Side-chain edits in a nanobody against a DUF3805 protein

The target was a DUF3805 domain-containing protein from Gammaproteobacteria: MRELETDWWFLSLPEDWQVDQDDDSIVITDPDEVGVITLTSLITDGERDIEAGLKDLMASLGVESSQVESTMLGDFDGYYQEFQDGDDWVREWYLGSEHCLLLVSYDCDPDNKMMDRELVDDILDTLSLKA

The starting binder was this nanobody, numbered sequentially rather than by an antibody scheme: EVQLVESGGGLVQAGGSLRLSCAASGFAVSENVVGWYRQAPGKQRVVVASISSGGGTHYANSVKGRFTISRDNAKNTVYLQMNSLKPEDTAVYYCARVFKLGGRVRFSWGQGTQVTVSS

Structure prediction before any mutation:
């Protein structure tokens, strides 16, 4: 296991998994390219209404509140959905904590949607806020 | 082609005001989330204000009551009115569209405009 450190959070992942920066996102891929984790951070200066800001952002991005479940990943709370989008199986988390909004996706071939599911959940559950 | 062009930055004394403009092309500001972000030297880019497709606005706590985001759909332009400026507001200010593509959140960025607030 190795640690990915950002200015706002940490994540633990297997040592042979690749980490790349793609514009505003951190992109994580397993060595067999089964799927892709993408993490995008939106930082604010101590936003008082994290929950309301998260819901409004989700609505503006076309995420229906009736289609999501409450969830937790490490130090973050938020909402989760999964669905098929064309030829991809998509898992999405919309997360917030203090002044960090964290948008996470996992995309894979639908035939592989159960292949690394537990491993991806275990990786994402290591998310921790930086002190 | 998507483009965002910021203007209106400059040097201003503390307590002063500036109005930033973000002229957009290749997408409608009325149909997208558009925000203002800033990056101070040696720091990460942070969100300052955003306006949703439905017109909802959100602000960082450090600027609430001092900054106002607005848009003019006919001109396809988003504005940031900055009042009661402080030296800590000194940064490069960027305009960006936030959108989803294939389940991923993506950004289209402008070039940035410098705001310098002298004490």
């Amino acid at each position: 296991m190795r640690e990915l450190e950002t200015d706002w959070w940490f994540l633990s992942l297997p040592e042979d998994w690749q980490v790349d920066q793609d514009d505003d996102s951190i992109v994580i891929t397993d060595p067999d390219e089964v799927g892709v984790i993408t993490l995008t951070s939106l930082i604010t200066d101590g936003e008082r209404d994290i929950e309301a800001g998260l819901k409004d952002l989700m609505a503006s991005l076309g995420v229906e509140s009736s289609q999501v479940e409450s969830t937790m990943l490490g130090d973050f709370d938020g909402y989760y959905q999964e669905f098929q989008d064309g030829d991809d199986w998509v898992r999405e988390w919309y997360l917030g904590s203090e002044h960090c909004l964290l948008l996470v996706s996992y995309d894979c071939d639908p035939d592989n949607k159960m292949m690394d599911r537990e491993l991806v959940d275990d990786i994402l559950d290591t998310l921790s806020l930086k002190a | 082609e998507v483009q965002l062009v910021e203007s209106g930055g400059g040097l201003v004394q503390a307590g002063g005001s500036l109005r930033l403009s973000c002229a957009a092309s290749g997408f409608a500001v009325s149909e997208n989330v558009v925000g203002w972000y800033r990056q101070a030297p040696g720091k990460q880019r942070v969100v300052v204000a955003s306006i949703s497709s439905g017109g909802g606005t959100h602000y960082a706590n450090s600027v609430k009551g001092r900054f106002t985001i607005s848009r003019d759909n006919a001109k396809n332009t988003v504005y940031l009115q900055m009042n009661s400026l402080k030296p800590e507001d000194t940064a490069v200010y960027y305009c960006a569209r936030v959108f989803k593509l294939g389940g991923r959140v993506r950004f289209s960025w402008g070039q940035g405009t410098q705001v310098t607030v002298s004490s």

All structures and outcomes here were computed, and none was confirmed by experiment.

The first design made the edit His58Glu in the binder's CDR2, and its predicted affinity stood about level with that of the start. His58 had rested against target Asp56 and hydrogen-bonded to it. Glu58 touched target Ala52 instead and put a negative charge near Asp56, while the binder's framework gained hydrogen bonds to the backbone of target Asp45 and Glu47. These changes may have offset each other. The edit was not kept.

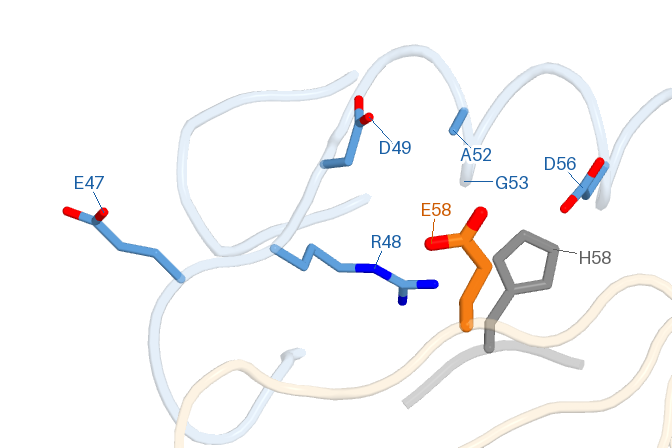
His58Glu near target Arg48, Ala52, Gly53 and Asp56, with the old side chain gray, the new one orange and target residues blue. Each close-up shows one of several predicted models, with close polar atoms joined by dashes; the text follows the consensus of the predictions, so the two can differ.

Ser52Ala, also in CDR2, looked like an improvement in the prediction. Serine and alanine alike only grazed target Asp56 and Ser60, and binder Arg106 lost its salt bridge to target Asp23, so the contacts did not explain the gain. This became the best design so far, and Ala52 was carried forward.

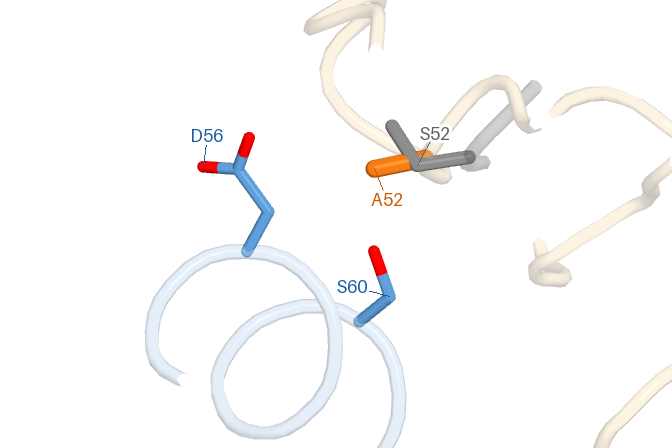
Ser52Ala beside target Asp56 and Ser60.

With Val105Tyr in CDR3, interaction with the target was predicted to be strongly disfavoured. Val105 had made a hydrophobic contact with Leu103 on a target strand, whereas the tyrosine design could not be placed reliably on the target. The large ring probably needed more room than the site offered. Valine stayed.

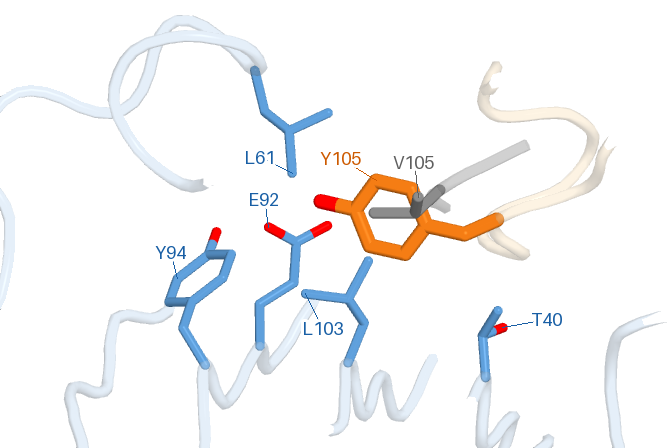
Val105Tyr with target Thr40, Leu61, Glu92, Tyr94 and Leu103.

The next design carried Lys100Phe in CDR3; predicted binding was greatly diminished. Lys100 had lain against target Leu61, formed a salt bridge with Glu92 and hydrogen-bonded to Tyr94. With phenylalanine, no dependable complex emerged. A phenyl ring can supply hydrophobic surface but neither of those polar bonds, which likely accounted for the drop. Lysine was retained.

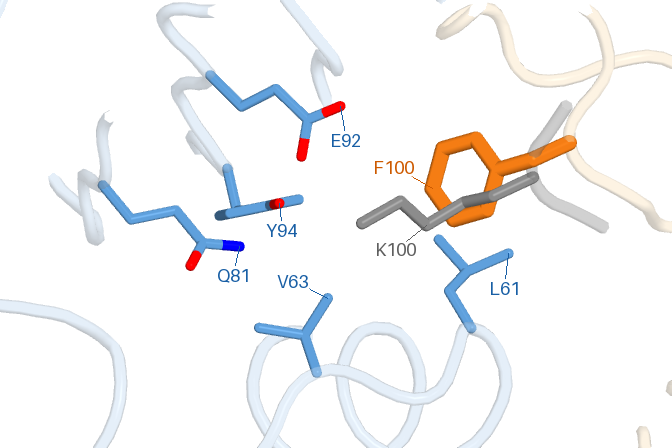
Lys100Phe with target Leu61, Val63, Gln81, Glu92 and Tyr94.

After Ser53Glu in CDR2, modelled affinity stood below that of the best design so far. Glu53 kept the backbone hydrogen bond to Ser60 on the target's helix and added packing against it, and binder His58 gained a hydrogen bond to target Arg48. Nothing in these added contacts explained the decline. The edit was dropped.

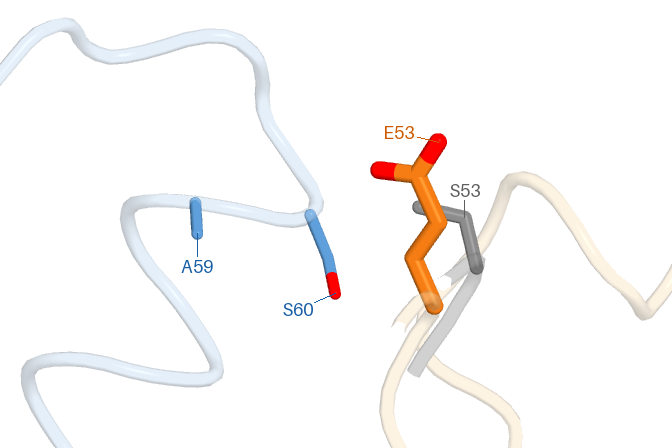
Ser53Glu beside target Ala59 and Ser60.

His58Asp in CDR2 looked, frankly, like a step backward in the model. In the best design so far, His58 sat against target Gly53. Aspartate traded that contact for a salt bridge with target Arg48, and binder Asn61 came away from target Gly46. The short side chain may have given up more in packing than it recovered through charge. Neither acid had improved on histidine, which stayed.

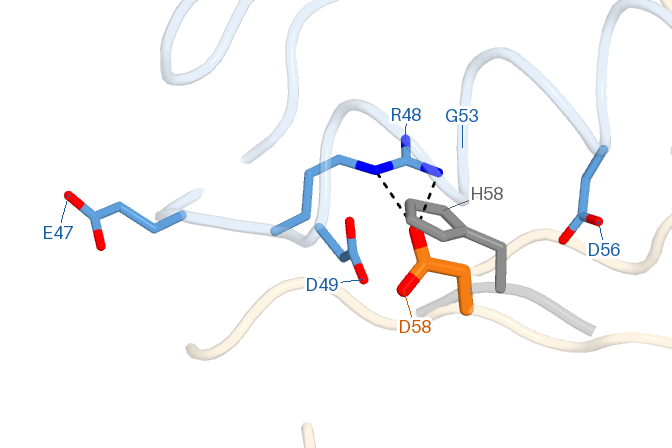
His58Asp with target Glu47, Arg48, Asp49, Gly53 and Asp56.

Under Gly102Arg in CDR3, the computed interaction was essentially unaffected. Glycine had only brushed target Asp85, Val90 and Asp107, and arginine likewise only brushed Asp85 and Asp88. Elsewhere, binder Arg106 gained a salt bridge to target Asp22, and binder Gln44 lost its packing against target Asp7. Placing a positive charge near acidic residues was apparently not enough, and the edit was set aside.

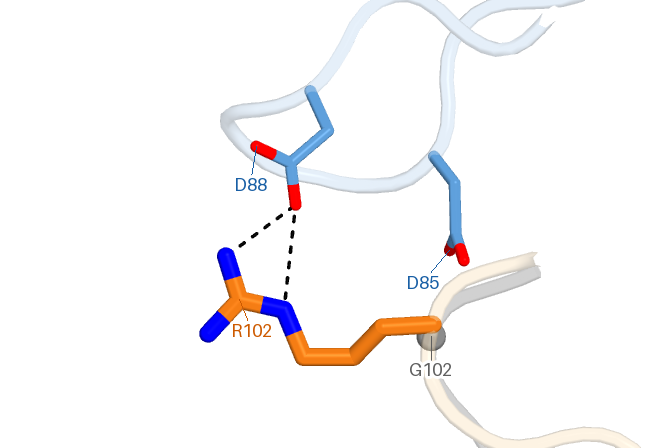
Gly102Arg near target Asp85 and Asp88.

Another design carried Thr57Arg in CDR2; predicted binding was preserved. Neither side chain made a lasting contact with the target, which was probably why such a change in size and charge mattered so little. Threonine remained.

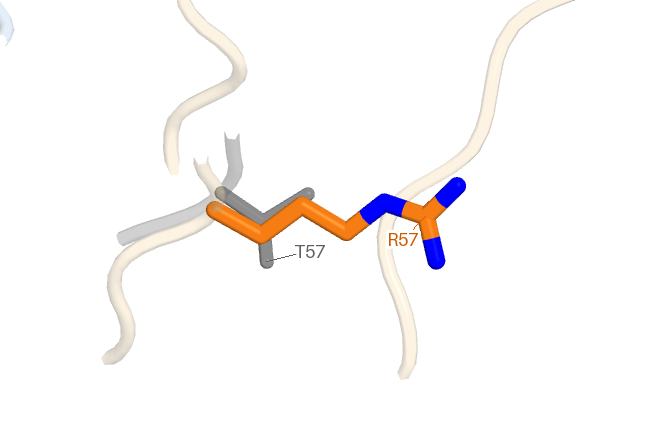
Thr57Arg, with no target residue close enough to be drawn.

Predicted affinity after Phe107Leu in CDR3 stood far above that of the best design so far. Phe107 had pressed against target Asp24, Thr40 and Leu42. Leucine kept the contacts with Asp24 and Leu42 and gave up the one with Thr40. A smaller side chain that was still hydrophobic may have let the loop settle more closely onto the target's strands. Leu107 joined Ala52 in the new best design so far.

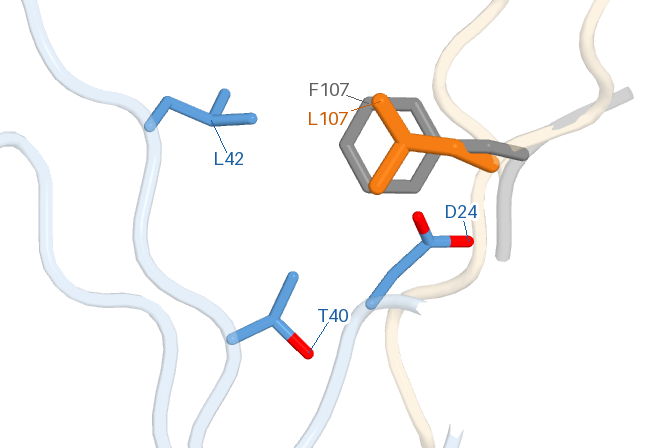
Phe107Leu with target Asp24, Thr40 and Leu42.

Val105Tyr, repeated on this background, looked like a large step backward in the prediction. Valine had touched target Leu103 and made a backbone hydrogen bond to Thr40. Tyrosine kept both, added packing against target Thr40, Leu61 and Glu92, hydrogen-bonded to Glu92, and bonded through its backbone to Ser25. Its neighbours gained some contacts but lost others: binder Val98 left target Leu57, binder Lys100 left target Leu61, and binder Arg104 lost its salt bridge to target Asp107. The ring seemed to win its own contacts by displacing the rest of CDR3. The edit was rejected.

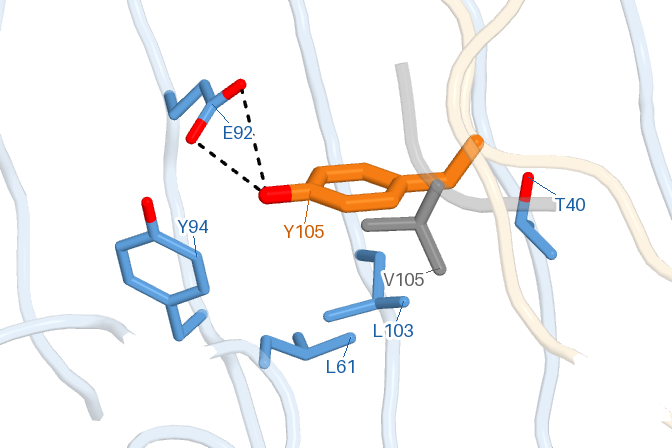
Val105Tyr among target Thr40, Leu61, Glu92, Tyr94 and Leu103.

With Val98Met in CDR3, interaction with the target was expected to be disfavoured. Valine had touched target Leu57, and methionine reached Leu42 and Leu103 as well, while binder Gln44 lost its packing against target Asp7. The contacts gave no clear cause, though a long, flexible side chain may have crowded these leucines. Valine was kept.

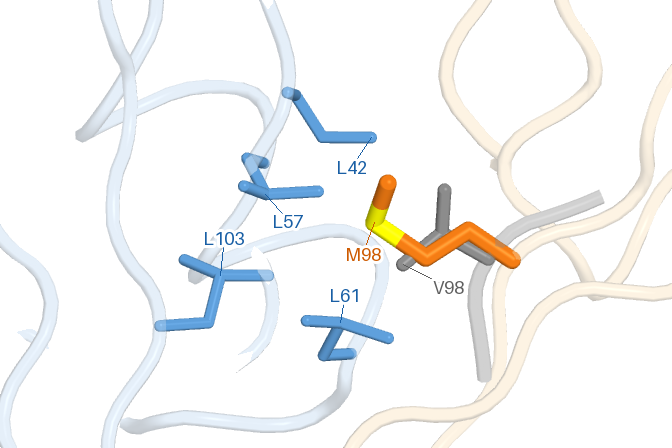
Val98Met with target Leu42, Leu57, Leu61 and Leu103.

The following design carried Val105Met in CDR3; modelled binding was diminished. Methionine still touched target Leu103 and also lay against Thr40, but the backbone hydrogen bond to Thr40 disappeared. Binder Gly103 gained a backbone hydrogen bond to target Ser105. Taken with the tyrosine designs, this suggested a site sized for a compact side chain, so Val105 stayed.

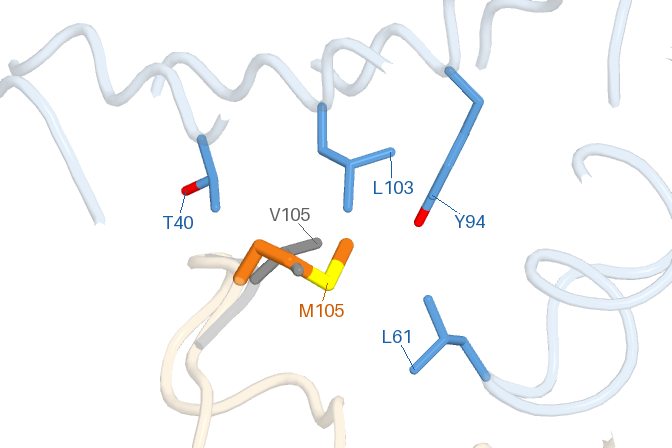
Val105Met with target Thr40, Leu61, Tyr94 and Leu103.

When Ser53Glu was repeated with Leu107 in place, computed affinity stood below that of the best design so far. Here Ser53 had touched target Ser60 and hydrogen-bonded to it through both backbone and side chain. Glutamate lost the side-chain bond. That could be only part of the reason, since the same edit had also done worse when there was no such bond to lose. Serine was retained.

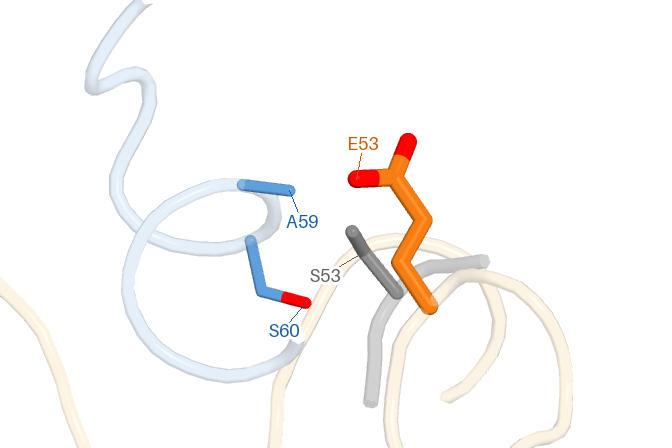
Ser53Glu next to target Ala59 and Ser60.

Leu107Tyr in CDR3 looked like a severe setback in the model. Leucine had fitted against target Asp24 and Leu42, but the tyrosine design yielded no trustworthy placement. Both aromatic residues tried here fared far worse than leucine, which pointed to a space poorly shaped for a rigid ring. Leucine stayed.

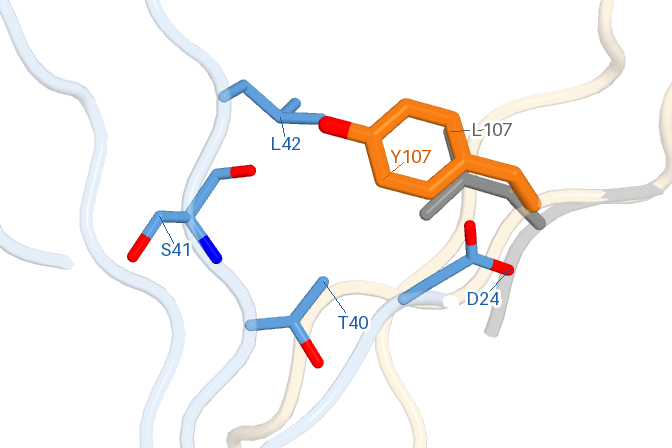
Leu107Tyr laid onto the earlier design's pose, with target Asp24, Thr40, Ser41 and Leu42.

Under Glu31Arg in CDR1, the predicted interaction was about unchanged. Both residues made only glancing contact with target Ser60, so the position probably lay too near the edge of the interface for a charge reversal to matter. The edit was not carried forward.

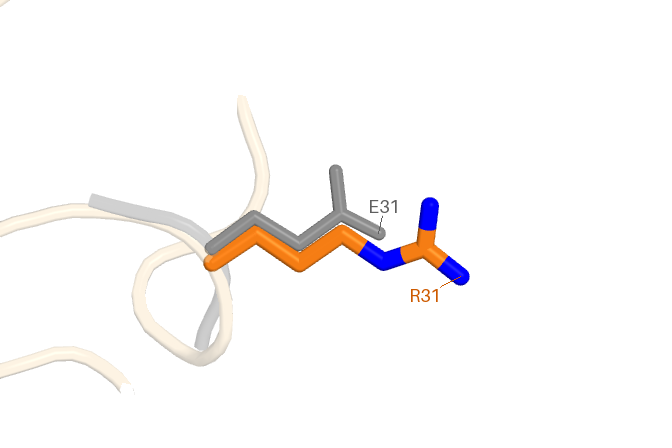
Glu31Arg, with no target residue near enough to be shown.

A further design carried Val33Glu in CDR1; predicted binding was enhanced. Val33 had rested against Leu57 and Ser60 on the target's helix. Glutamate kept the Leu57 contact and formed a hydrogen bond to Ser60, and binder Ala60 came into contact with target Asp45. The methylene groups of glutamate plausibly took over valine's packing role while its carboxylate paired with the serine hydroxyl. The edit was kept.

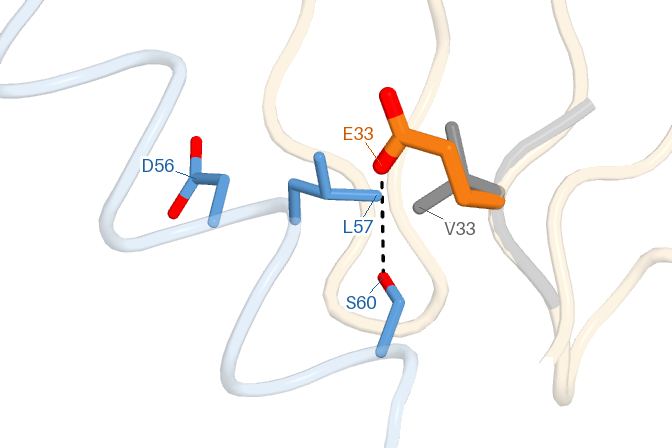
Val33Glu with target Asp56, Leu57 and Ser60.

The best design overall combined Val33Glu, Ser52Ala and Phe107Leu, and was predicted to bind far better than the start. Its sequence was: EVQLVESGGGLVQAGGSLRLSCAASGFAVSENEVGWYRQAPGKQRVVVASIASGGGTHYANSVKGRFTISRDNAKNTVYLQMNSLKPEDTAVYYCARVFKLGGRVRLSWGQGTQVTVSS

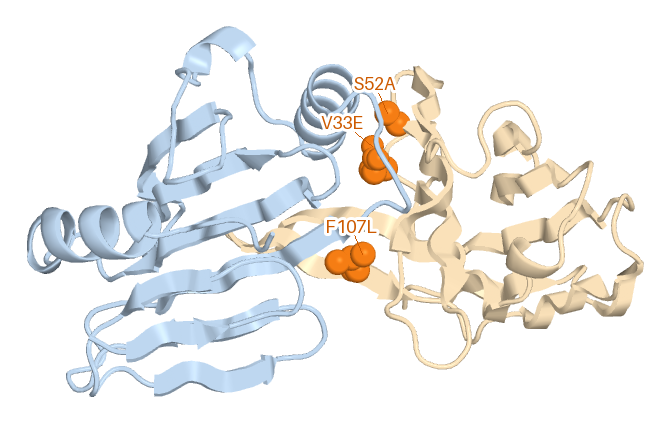
The whole final complex, with the target pale blue, the binder pale orange and the side chains changed by Val33Glu, Ser52Ala and Phe107Leu as orange spheres.

Taken together, the predictions favoured compact aliphatic side chains where CDR3 met the target's leucines: binder Val98 against Leu57, Val105 against Leu103 and Leu107 against Leu42. They also favoured lysine at binder position 100, where it could pack against target Leu61 while bonding to Glu92 and Tyr94. Along the target's helix, they preferred binder Glu33 and Ser53, both hydrogen-bonded to target Ser60, and a small alanine at binder position 52 against target Asp56. Binder His58 also engaged Asp56 and was not bettered by either acid.

Other parts of the modelled interface were never edited, so their importance remained untested. Binder Arg104 and Arg106 formed salt bridges with target Asp107 and Asp23, and binder Trp109 hydrogen-bonded to target Asp24. In the binder's framework, Val47 paired backbones with target Ile43, Gln44 bonded to target Asp7, and Arg38 and Ser62 held target Asp45.

The predictions argued against aromatic rings at binder positions 100, 105 and 107, methionine at 98 and 105, glutamate at 53 and aspartate at 58. Arginine at the peripheral positions 31, 57 and 102 brought no gain, despite the target's many acidic residues. Above all, they favoured side chains that fitted the available space and left their neighbours' contacts intact over those that simply touched more of the target.